Tuning a minibinder against a Simiduia META domain protein

The target is a META domain-containing protein from Simiduia, and the sequence used here may be just one domain of it. The site in question consists of a short helix, the loop leading into it, and nearby loops from earlier in the chain.

Target sequence: MNQFAKLNVAIVATTTLYACSNTGGFSDMAMNVASSYIGQYQVTEIEGEAIVADSKPELSLNDDGTLTGNTGCNNFSGKYEWVGTALSIGEMATTRKMCAPALIGQEQKILGALASVKNAKLEGLDIVLIDEHNNPLIRAAKSNE

Starting minibinder, 63 residues: PRYYFYYDGYNYYIYVRKDGRLYYRKYRRVGEIPQELDVSTFEPADEDGEEIVRKKAVYYESP

Co-folded model of the target and the binder:
Amino acid sequence: MNQFAKLNVAIVATTTLYACSNTGGFSDMAMNVASSYIGQYQVTEIEGEAIVADSKPELSLNDDGTLTGNTGCNNFSGKYEWVGTALSIGEMATTRKMCAPALIGQEQKILGALASVKNAKLEGLDIVLIDEHNNPLIRAAKSNE
Amino acid sequence: PRYYFYYDGYNYYIYVRKDGRLYYRKYRRVGEIPQELDVSTFEPADEDGEEIVRKKAVYYESP
């Protein structure tokens, strides 16, 4: 009999419990980050260009994993998911309303930008969707309503 | 008129077919696109433009 047998049991139990607890804490942090992005946003810039005046394009990151919105012309809907720290956005289904030429141009820019999104960041109340080179694609302000 | 829209990631192209011929105008920024198009400012498109209209551009028809 010696202290090593008791020490070994205590060390093994402590190490195993701490490892499991740390793994759980990491998963909770990842979910908290993803939930910070859930909400409704009013688009203000697309690839450095201001939106068409009074067009009011918007997007929502919904808690059901859908990305929905309006281009200022048509509604769009698709899926999004977090893959690690990266943001994956699927293809958008759109309605097909006829709009003024500038609004159609804006719509094509928004949908093209969404297809290039690889990540996002929060800057104050703004969401910024970015490509694989960290270039800003879409900036949108969180809706207060 | 039949309008076709194409954005290549840099320029906005608007095509119109008038009397069987294809015409177009290029815009760099969406803010330069007028609320109503003036087709008299469009220039004749070439075969590259015909290919874009066949394969890539989005068709719109006025009511």
């Amino acid at each position: 009999m010696n202290q090593f047998a008791k020490l070994n049991v205590a060390i093994v139990a402590t190490t195993t419990l701490y490892a499991c607890s740390n793994t759980g804490g990491f998963s909770d942090m990842a979910m908290n980050v993803a939930s910070s992005y859930i909400g409704q946003y009013q688009v203000t810039e697309i690839e450095g260009e201001a939106i068409v005046a009074d067009s009011k394009p918007e997007l929502s990151l919904n808690d059901d994993g859908t990305l929905t919105g309006n281009t200022g012309c048509n509604n769009f809907s698709g899926k999004y998911e977090w893959v690690g720290t990266a943001l994956s956005i699927g293809e958008m289904a759109t309605t097909r309303k006829m709009c003024a030429p500038a609004l159609i141009g804006q719509e094509q820019k928004i949908l093209g930008a969404l297809a290039s999104v690889k990540n996002a960041k929060l800057e104050g109340l703004d969401i910024v969707l970015i490509d694989e080179h960290n270039n800003p694609l879409i900036r949108a302000a969180k809706s207060n309503e | 008129p039949r309008y076709y829209f194409y954005y290549d990631g840099y320029n906005y192209y608007i095509y119109v077919r008038k009397d069987g011929r294809l015409y177009y105008r290029k815009y760099r920024r969406v803010g330069e696109i007028p609320q109503e198009l003036d087709v008299s400012t469009f220039e004749p498109a070439d075969e590259d433009g015909e290919e874009i209209v066949r394969k890539k551009a989005v068709y719109y028809e006025s009511p």

Every structure and binding outcome below is a computational prediction, and none comes from an assay. Each mutant is compared with the baseline, meaning the best design up to that point. Mutations always refer to the binder. The first baseline is the starting design, which the model cannot place on the target with confidence.

1. Y7S with R29Y appears detrimental to predicted binding. The first mutation cuts an aromatic side chain on strand 1 down to a small hydroxyl, and the second replaces a positively charged loop residue with a ring. Neither design has a reliable bound position, so contacts cannot explain the drop. The starting design remains the baseline.

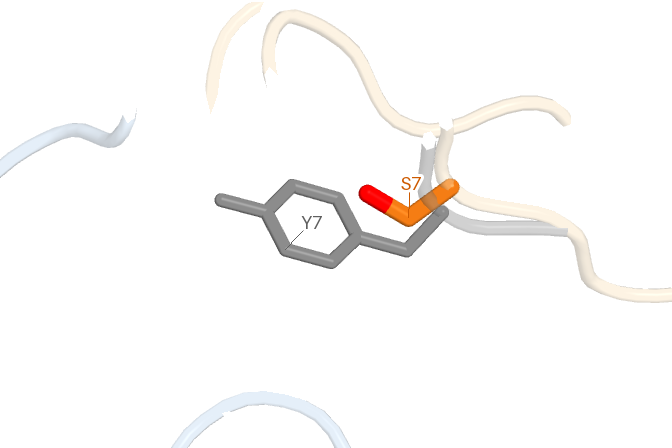
Y7S with the old binder laid onto the new pose, old side chain in gray and new in orange; target residues are blue in close-ups, but none is near enough to draw here. These views use one predicted model apiece and draw its polar contacts as dashes; some don't hold up in repeat predictions, and the text doesn't count them.

2. L37R with E61H probably impairs binding, according to the model. A hydrophobic loop residue becomes charged while strand 4 loses an acid, making the binder more positive overall. Its placement stays uncertain, and neither mutation is kept.

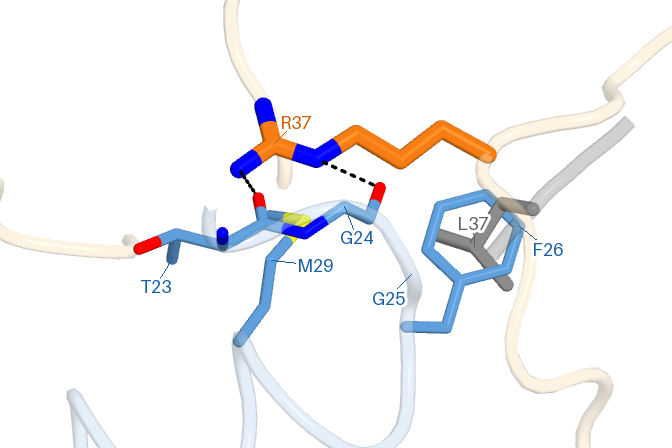
L37R, with the old binder overlaid on the new pose, alongside target Thr23, Gly24, Gly25, Phe26 and Met29.

3. For I14K with R29E, predicted binding to the target is lower. Strand 2 trades a branched hydrophobic residue for lysine, and the charge at loop position 29 is reversed. Isoleucine generally suits strands, so there may be a cost to the fold, but no dependable interface is available to interpret. The baseline stands.

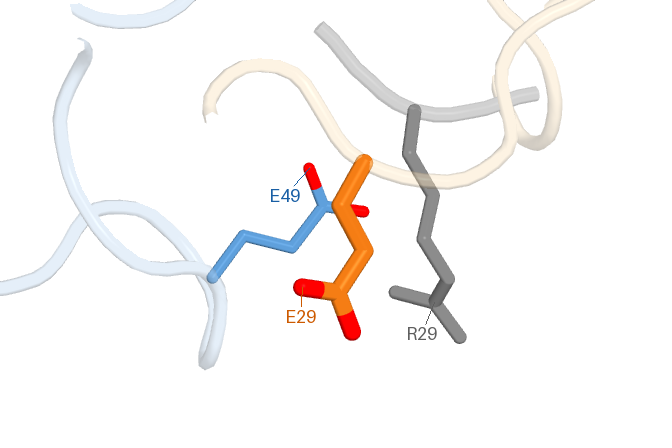
R29E shown with target Glu49.

4. Model output for I14V with Y60F: impaired binding to the target. Both changes are conservative, removing one carbon on strand 2 and a hydroxyl on strand 4. The complex remains poorly defined, so the loss cannot be assigned to either, and both are dropped.

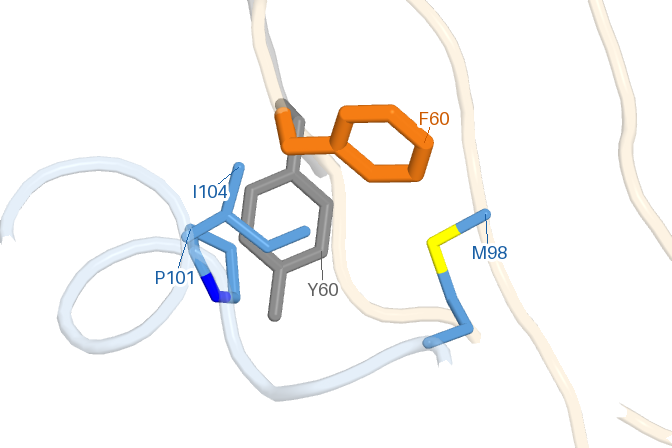
Y60F, with the old binder laid onto the new pose, beside target Met98, Pro101 and Ile104.

5. Predicted affinity for F5Y with Y7W is compromised. Both strand 1 positions stay aromatic, one gaining a hydroxyl and the other a larger ring system. The extra bulk does not give the binder a definite place on the target, and the baseline is unchanged.

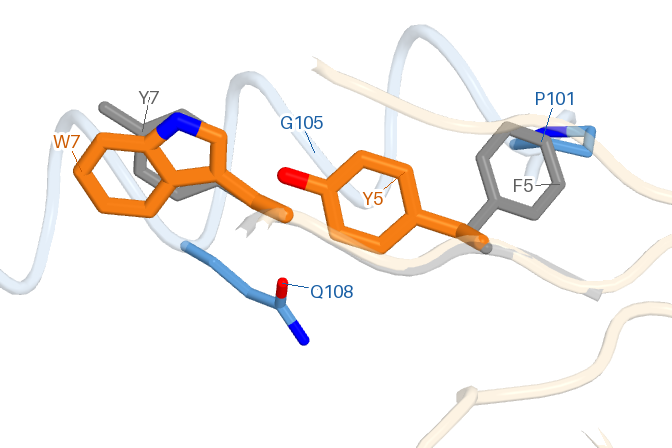
F5Y and Y7W, with the old binder superposed on the new pose, near target Pro101, Gly105 and Gln108.

6. F5Y with R29E appears detrimental to modelled binding. This combines the added hydroxyl on strand 1 with the charge reversal in the loop, again without a trustworthy pose. Each mutation has now lost with two different partners, which is suggestive, although neither is tested alone. Both are discarded.

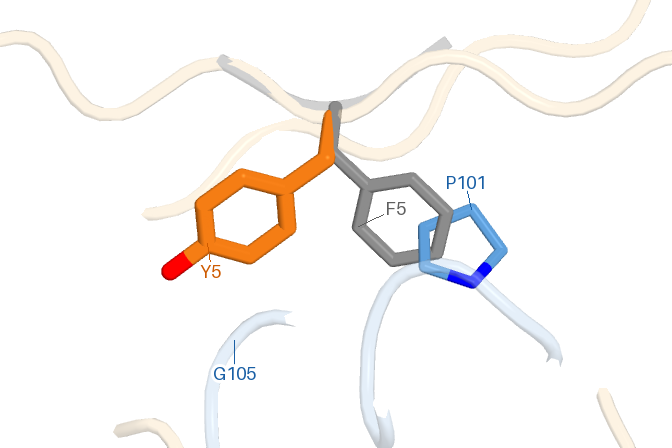
F5Y, with the old binder laid onto the new pose, next to target Pro101 and Gly105.

7. F5L with Y7R is expected to impair binding. Strand 1 gives up two rings that should lie on the same face, taking an aliphatic side chain and a long cationic one in their place. That removes flat packing surface, though the docking is too uncertain to show that this is the cause. The pair is not kept.

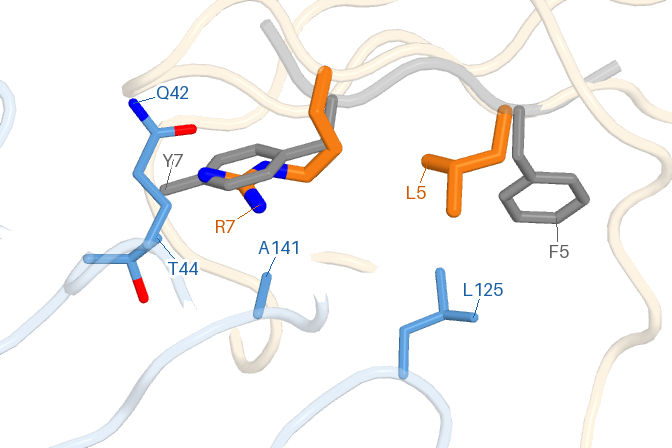
Y7R and F5L, with the old binder overlaid on the new pose, among target Gln42, Thr44, Leu125 and Ala141.

8. For Y6F with V30I, computed binding is lower. Removing a hydroxyl on strand 1 and adding a carbon in the loop both make the binder a little more hydrophobic. No well-defined complex results, so the starting design stays.

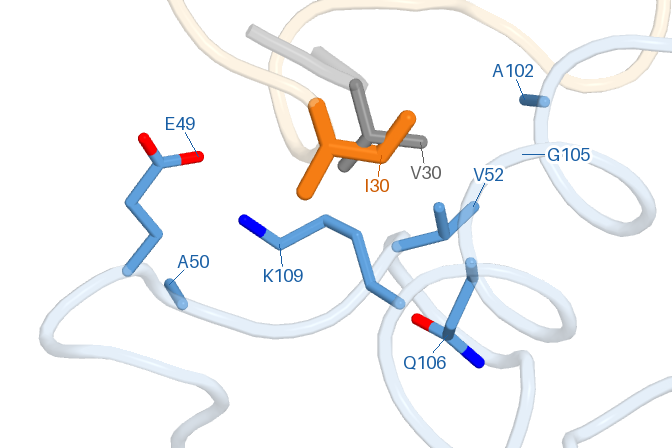
V30I with target Glu49, Ala50, Val52, Ala102, Gly105, Gln106 and Lys109.

9. The model's output for Y7E with Y12Q is impaired binding. Tyrosines on strands 1 and 2 become flexible polar residues, which can still hydrogen bond but have no ring to pack with. There are no reliable contacts to compare, and the mutant is set aside.

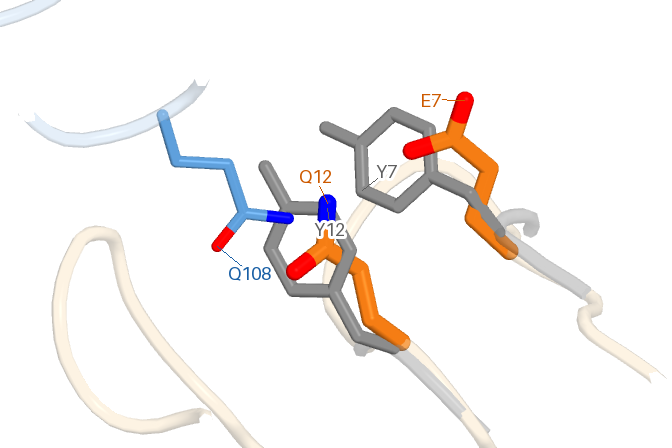
Y7E and Y12Q, with the old binder laid onto the new pose, shown with target Gln108.

10. Expected affinity for Y6N with V30T is compromised. Asparagine is generally a poorer strand former than tyrosine, while threonine keeps the branched shape of the loop valine and adds a hydroxyl. With the pose still unresolved, their effects cannot be separated. The baseline holds.

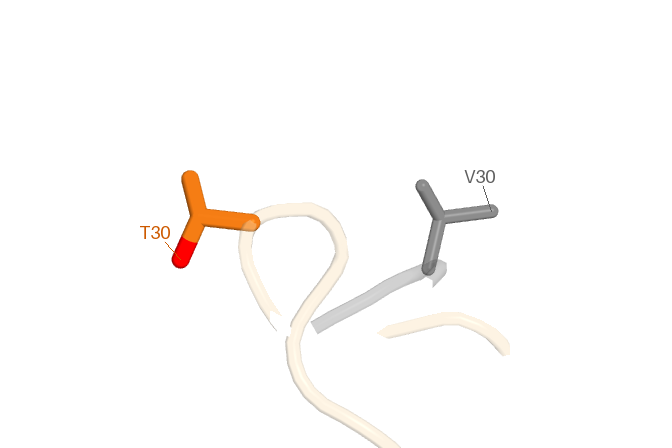
V30T, with the old binder superposed on the new pose and no target residue close enough to draw.

11. Y7H with Y60S appears detrimental to computed binding. Strand 1 gets a smaller, more polar ring, and strand 4 loses a ring altogether. The model again finds no convincing placement, leaving the reason open, and neither change carries forward.

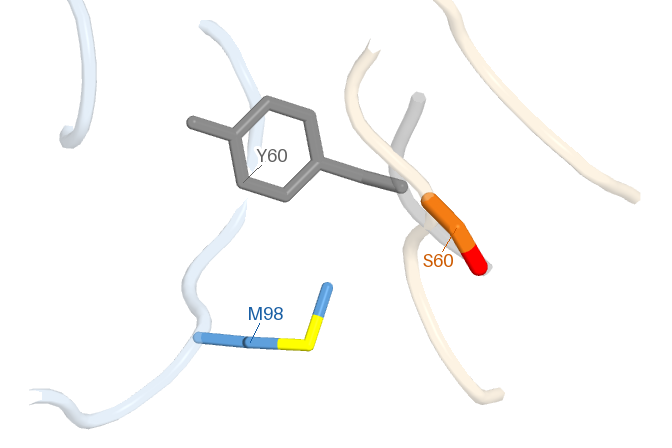
Y60S, with the old binder laid onto the new pose, beside target Met98.

12. R29K with I33M is predicted to improve binding by a large margin. The binder now takes up a defined position on the target. In its loop, Met33 rests against target Pro101 at the start of the helix, while Lys29 only grazes target Glu49. A flexible, unbranched methionine may fit the proline ring better than isoleucine does, and lysine keeps a positive charge near the acid. The two arrive together, so neither gets sole credit. This mutant becomes the baseline.

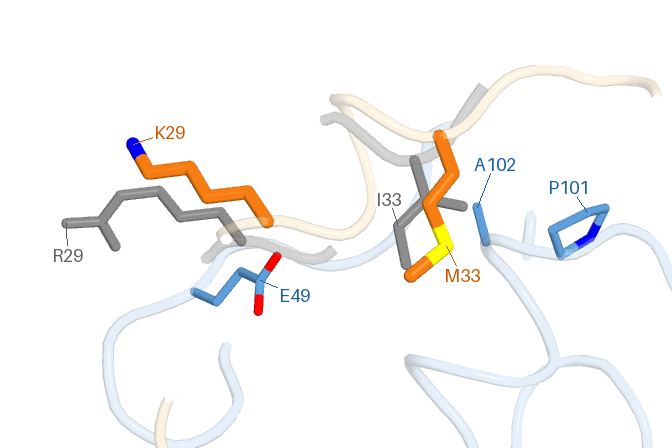
I33M and R29K with target Glu49, Pro101 and Ala102.

13. For P34I with Q35K, predicted binding is far lower. In the baseline these loop residues make only glancing contact, Pro34 with target Pro101 and Gln35 with target Ala100 and Pro101, yet the mutant loses its defined pose. Such light contacts hardly explain the drop. Proline may hold the loop in a shape that presents the neighbouring Met33, although the new charge could also matter. Both mutations are rejected.

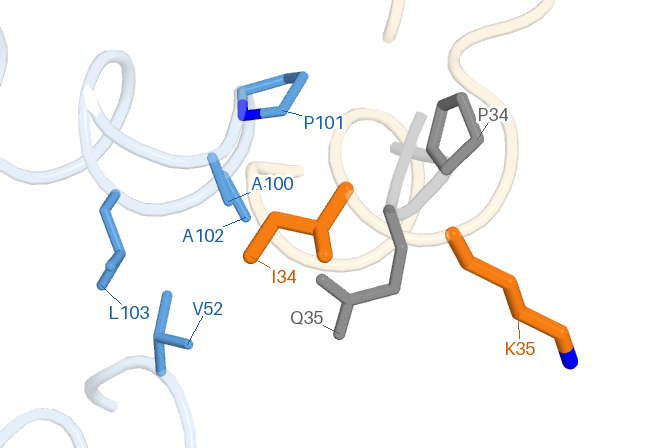
P34I and Q35K, with the mutant laid onto the earlier design's pose, near target Val52, Ala100, Pro101, Ala102 and Leu103.

14. Model output for Y12F with V58A: impaired binding to the target. Tyr12 on strand 2 hydrogen bonds to target Glu49 and lies against target Gly105 and Lys109, whereas phenylalanine, lacking the hydroxyl, keeps only the Gly105 contact. On strand 4, Val58 brushes target Arg96 and Gln108, but alanine makes no consistent contact. Other binder residues shift too: Phe5 leaves target Met98 and Pro101 and gains Gly105, Val30 trades target Val52 for Gln106, and Lys29 settles against target Glu49. The missing hydrogen bond is a plausible cause, though V58A may contribute. The baseline remains mutant 12.

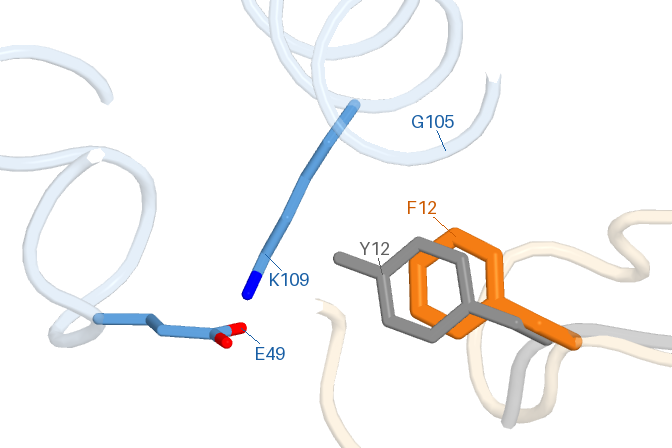
Y12F with target Glu49, Gly105 and Lys109.

15. Predicted affinity for F5Y with M33P is severely compromised. In the baseline, Phe5 on strand 1 sits on a hydrophobic patch formed by target Met98, Pro101 and Ile104, and the binder's Met33 also covers Pro101. The mutant can no longer be placed reliably. A hydroxyl may be costly to bury on that patch, and proline both shortens the side chain at 33 and constrains the loop. Either could be responsible, and neither is kept.

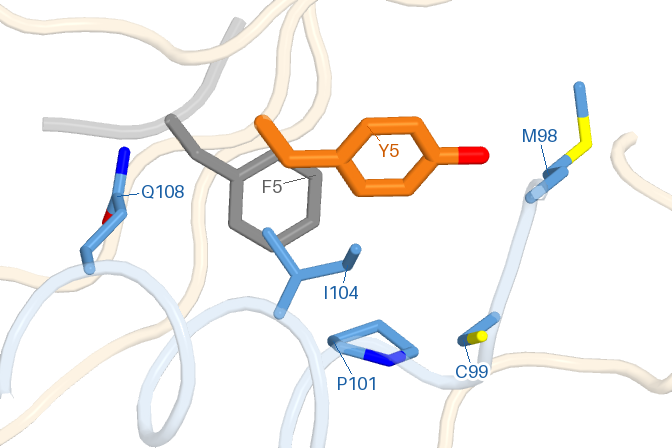
F5Y with target Met98, Cys99, Pro101, Ile104 and Gln108.

16. R17Y with G31S appears beneficial to predicted binding. Position 17 on strand 2 has no consistent target contact as either residue, and loop position 31 just skims target Glu49 before and after. The contacts therefore do not explain the gain. An indirect effect is possible, since tyrosine suits strands and serine is less flexible than glycine. Both mutations join the baseline.

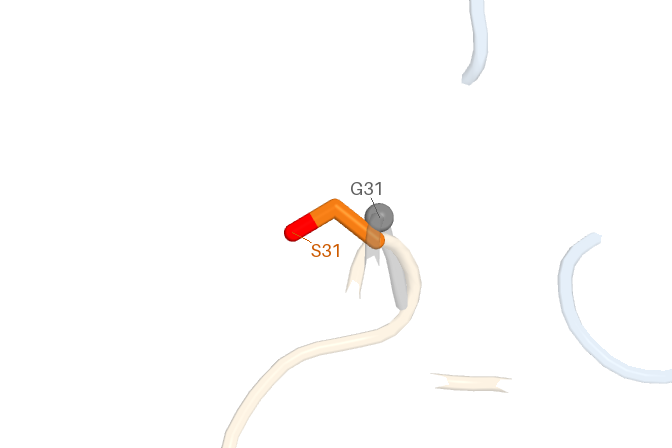
G31S, with no target residue near enough to draw.

17. V30T with Y59W probably improves binding, going by the model. Val30 in the loop makes a backbone hydrogen bond to target Glu49 and nestles against target Val52, Ala102 and Gly105. The similarly shaped threonine keeps all of this and adds a side-chain hydrogen bond to Glu49. On strand 4, position 59 makes a backbone hydrogen bond to target Arg96 with either ring. The threonine hydroxyl is the more visible explanation, but it is not isolated. V30T also features in the losing mutant 10, where it has a different partner and no settled interface, so any benefit may depend on context. Both mutations carry forward.

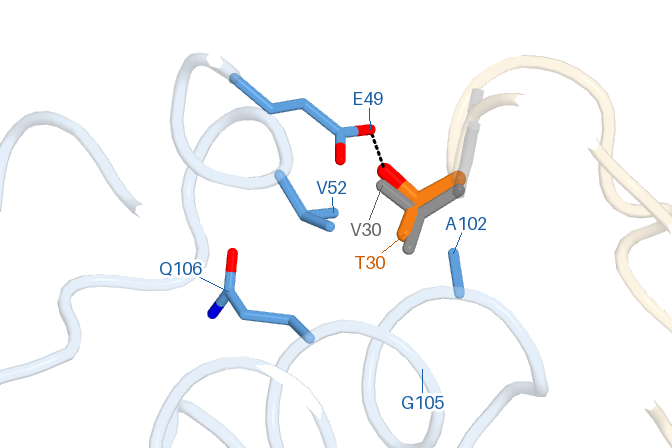
V30T with target Glu49, Val52, Ala102, Gly105 and Gln106.

18. For M33F with Q35I, computed binding is far lower. Phe33 keeps the methionine's contacts with target Pro101 and Ala102 and also reaches Gly105, while loop position 35 stays at the fringe of target Ala100 and Pro101. Binder Tyr3, Trp59 and Tyr60 gain packing against target Met98, Arg96 and Lys97, respectively. However, binder Phe5 comes off target Pro101, Tyr7 stops packing against target Lys109, and Tyr12 loses its hydrogen bond to target Glu49. One reading is that the rigid ring shifts the binder, and the new contacts fail to make up for those lost, though Q35I may share the blame. The baseline is retained.

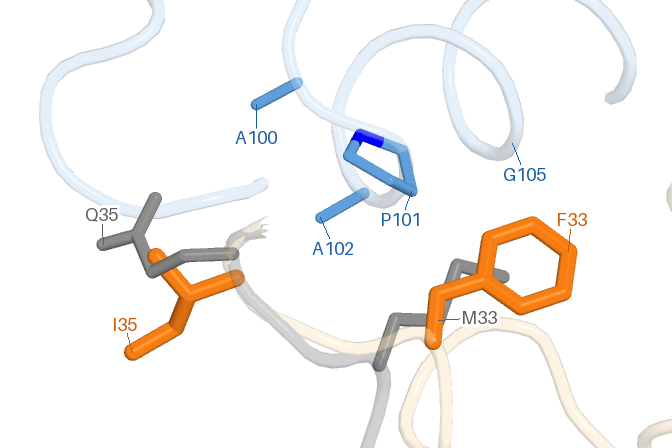
M33F and Q35I with target Ala100, Pro101, Ala102 and Gly105.

The best design overall is mutant 17, which carries R17Y, R29K, V30T, G31S, I33M and Y59W. Its predicted binding is far better than that of the starting design, and its interface is modelled with confidence.

Final sequence: PRYYFYYDGYNYYIYVYKDGRLYYRKYRKTSEMPQELDVSTFEPADEDGEEIVRKKAVWYESP

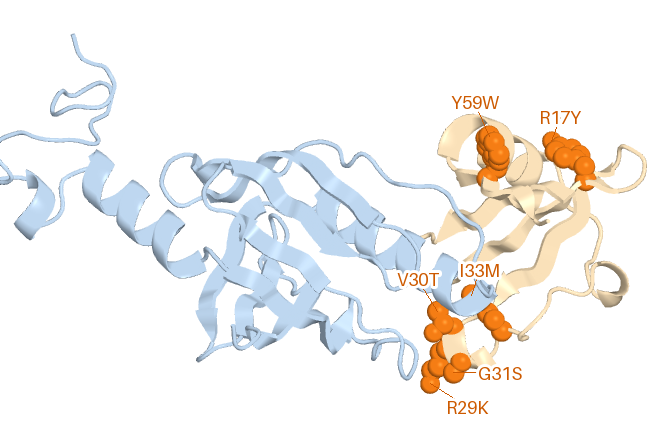
The whole final complex, with the target in pale blue, the binder in pale orange and the side chains that differ from the start as orange spheres.

So what does this target want? The predictions favor nonpolar cover around target Met98, Pro101, Ala102 and Ile104. The binder provides it with phenylalanine at 5, flexible methionine at 33 and leucine at 37. Its Tyr60 adds a ring against target Arg96, Met98 and Ile104, plus hydrogen bonds to target Glu107 and Gln108. Next to it, binder Val58 lies against target Arg96 and Gln108, and Trp59 makes the backbone hydrogen bond to Arg96.

Around target Glu49, Gly105 and Lys109, the predictions favor side chains that both pack and offer a hydroxyl. Binder Tyr12 and Thr30 each cover Gly105 and hydrogen bond to Glu49, while binder Tyr7 both leans on Lys109 and hydrogen bonds to it.

The predictions argue against tyrosine at binder position 5, proline or phenylalanine at 33, replacing Pro34 and Gln35, and trimming Tyr12 and Val58. Every mutant changes two residues, so these warnings are firmer for the pairs tried than for any single mutation.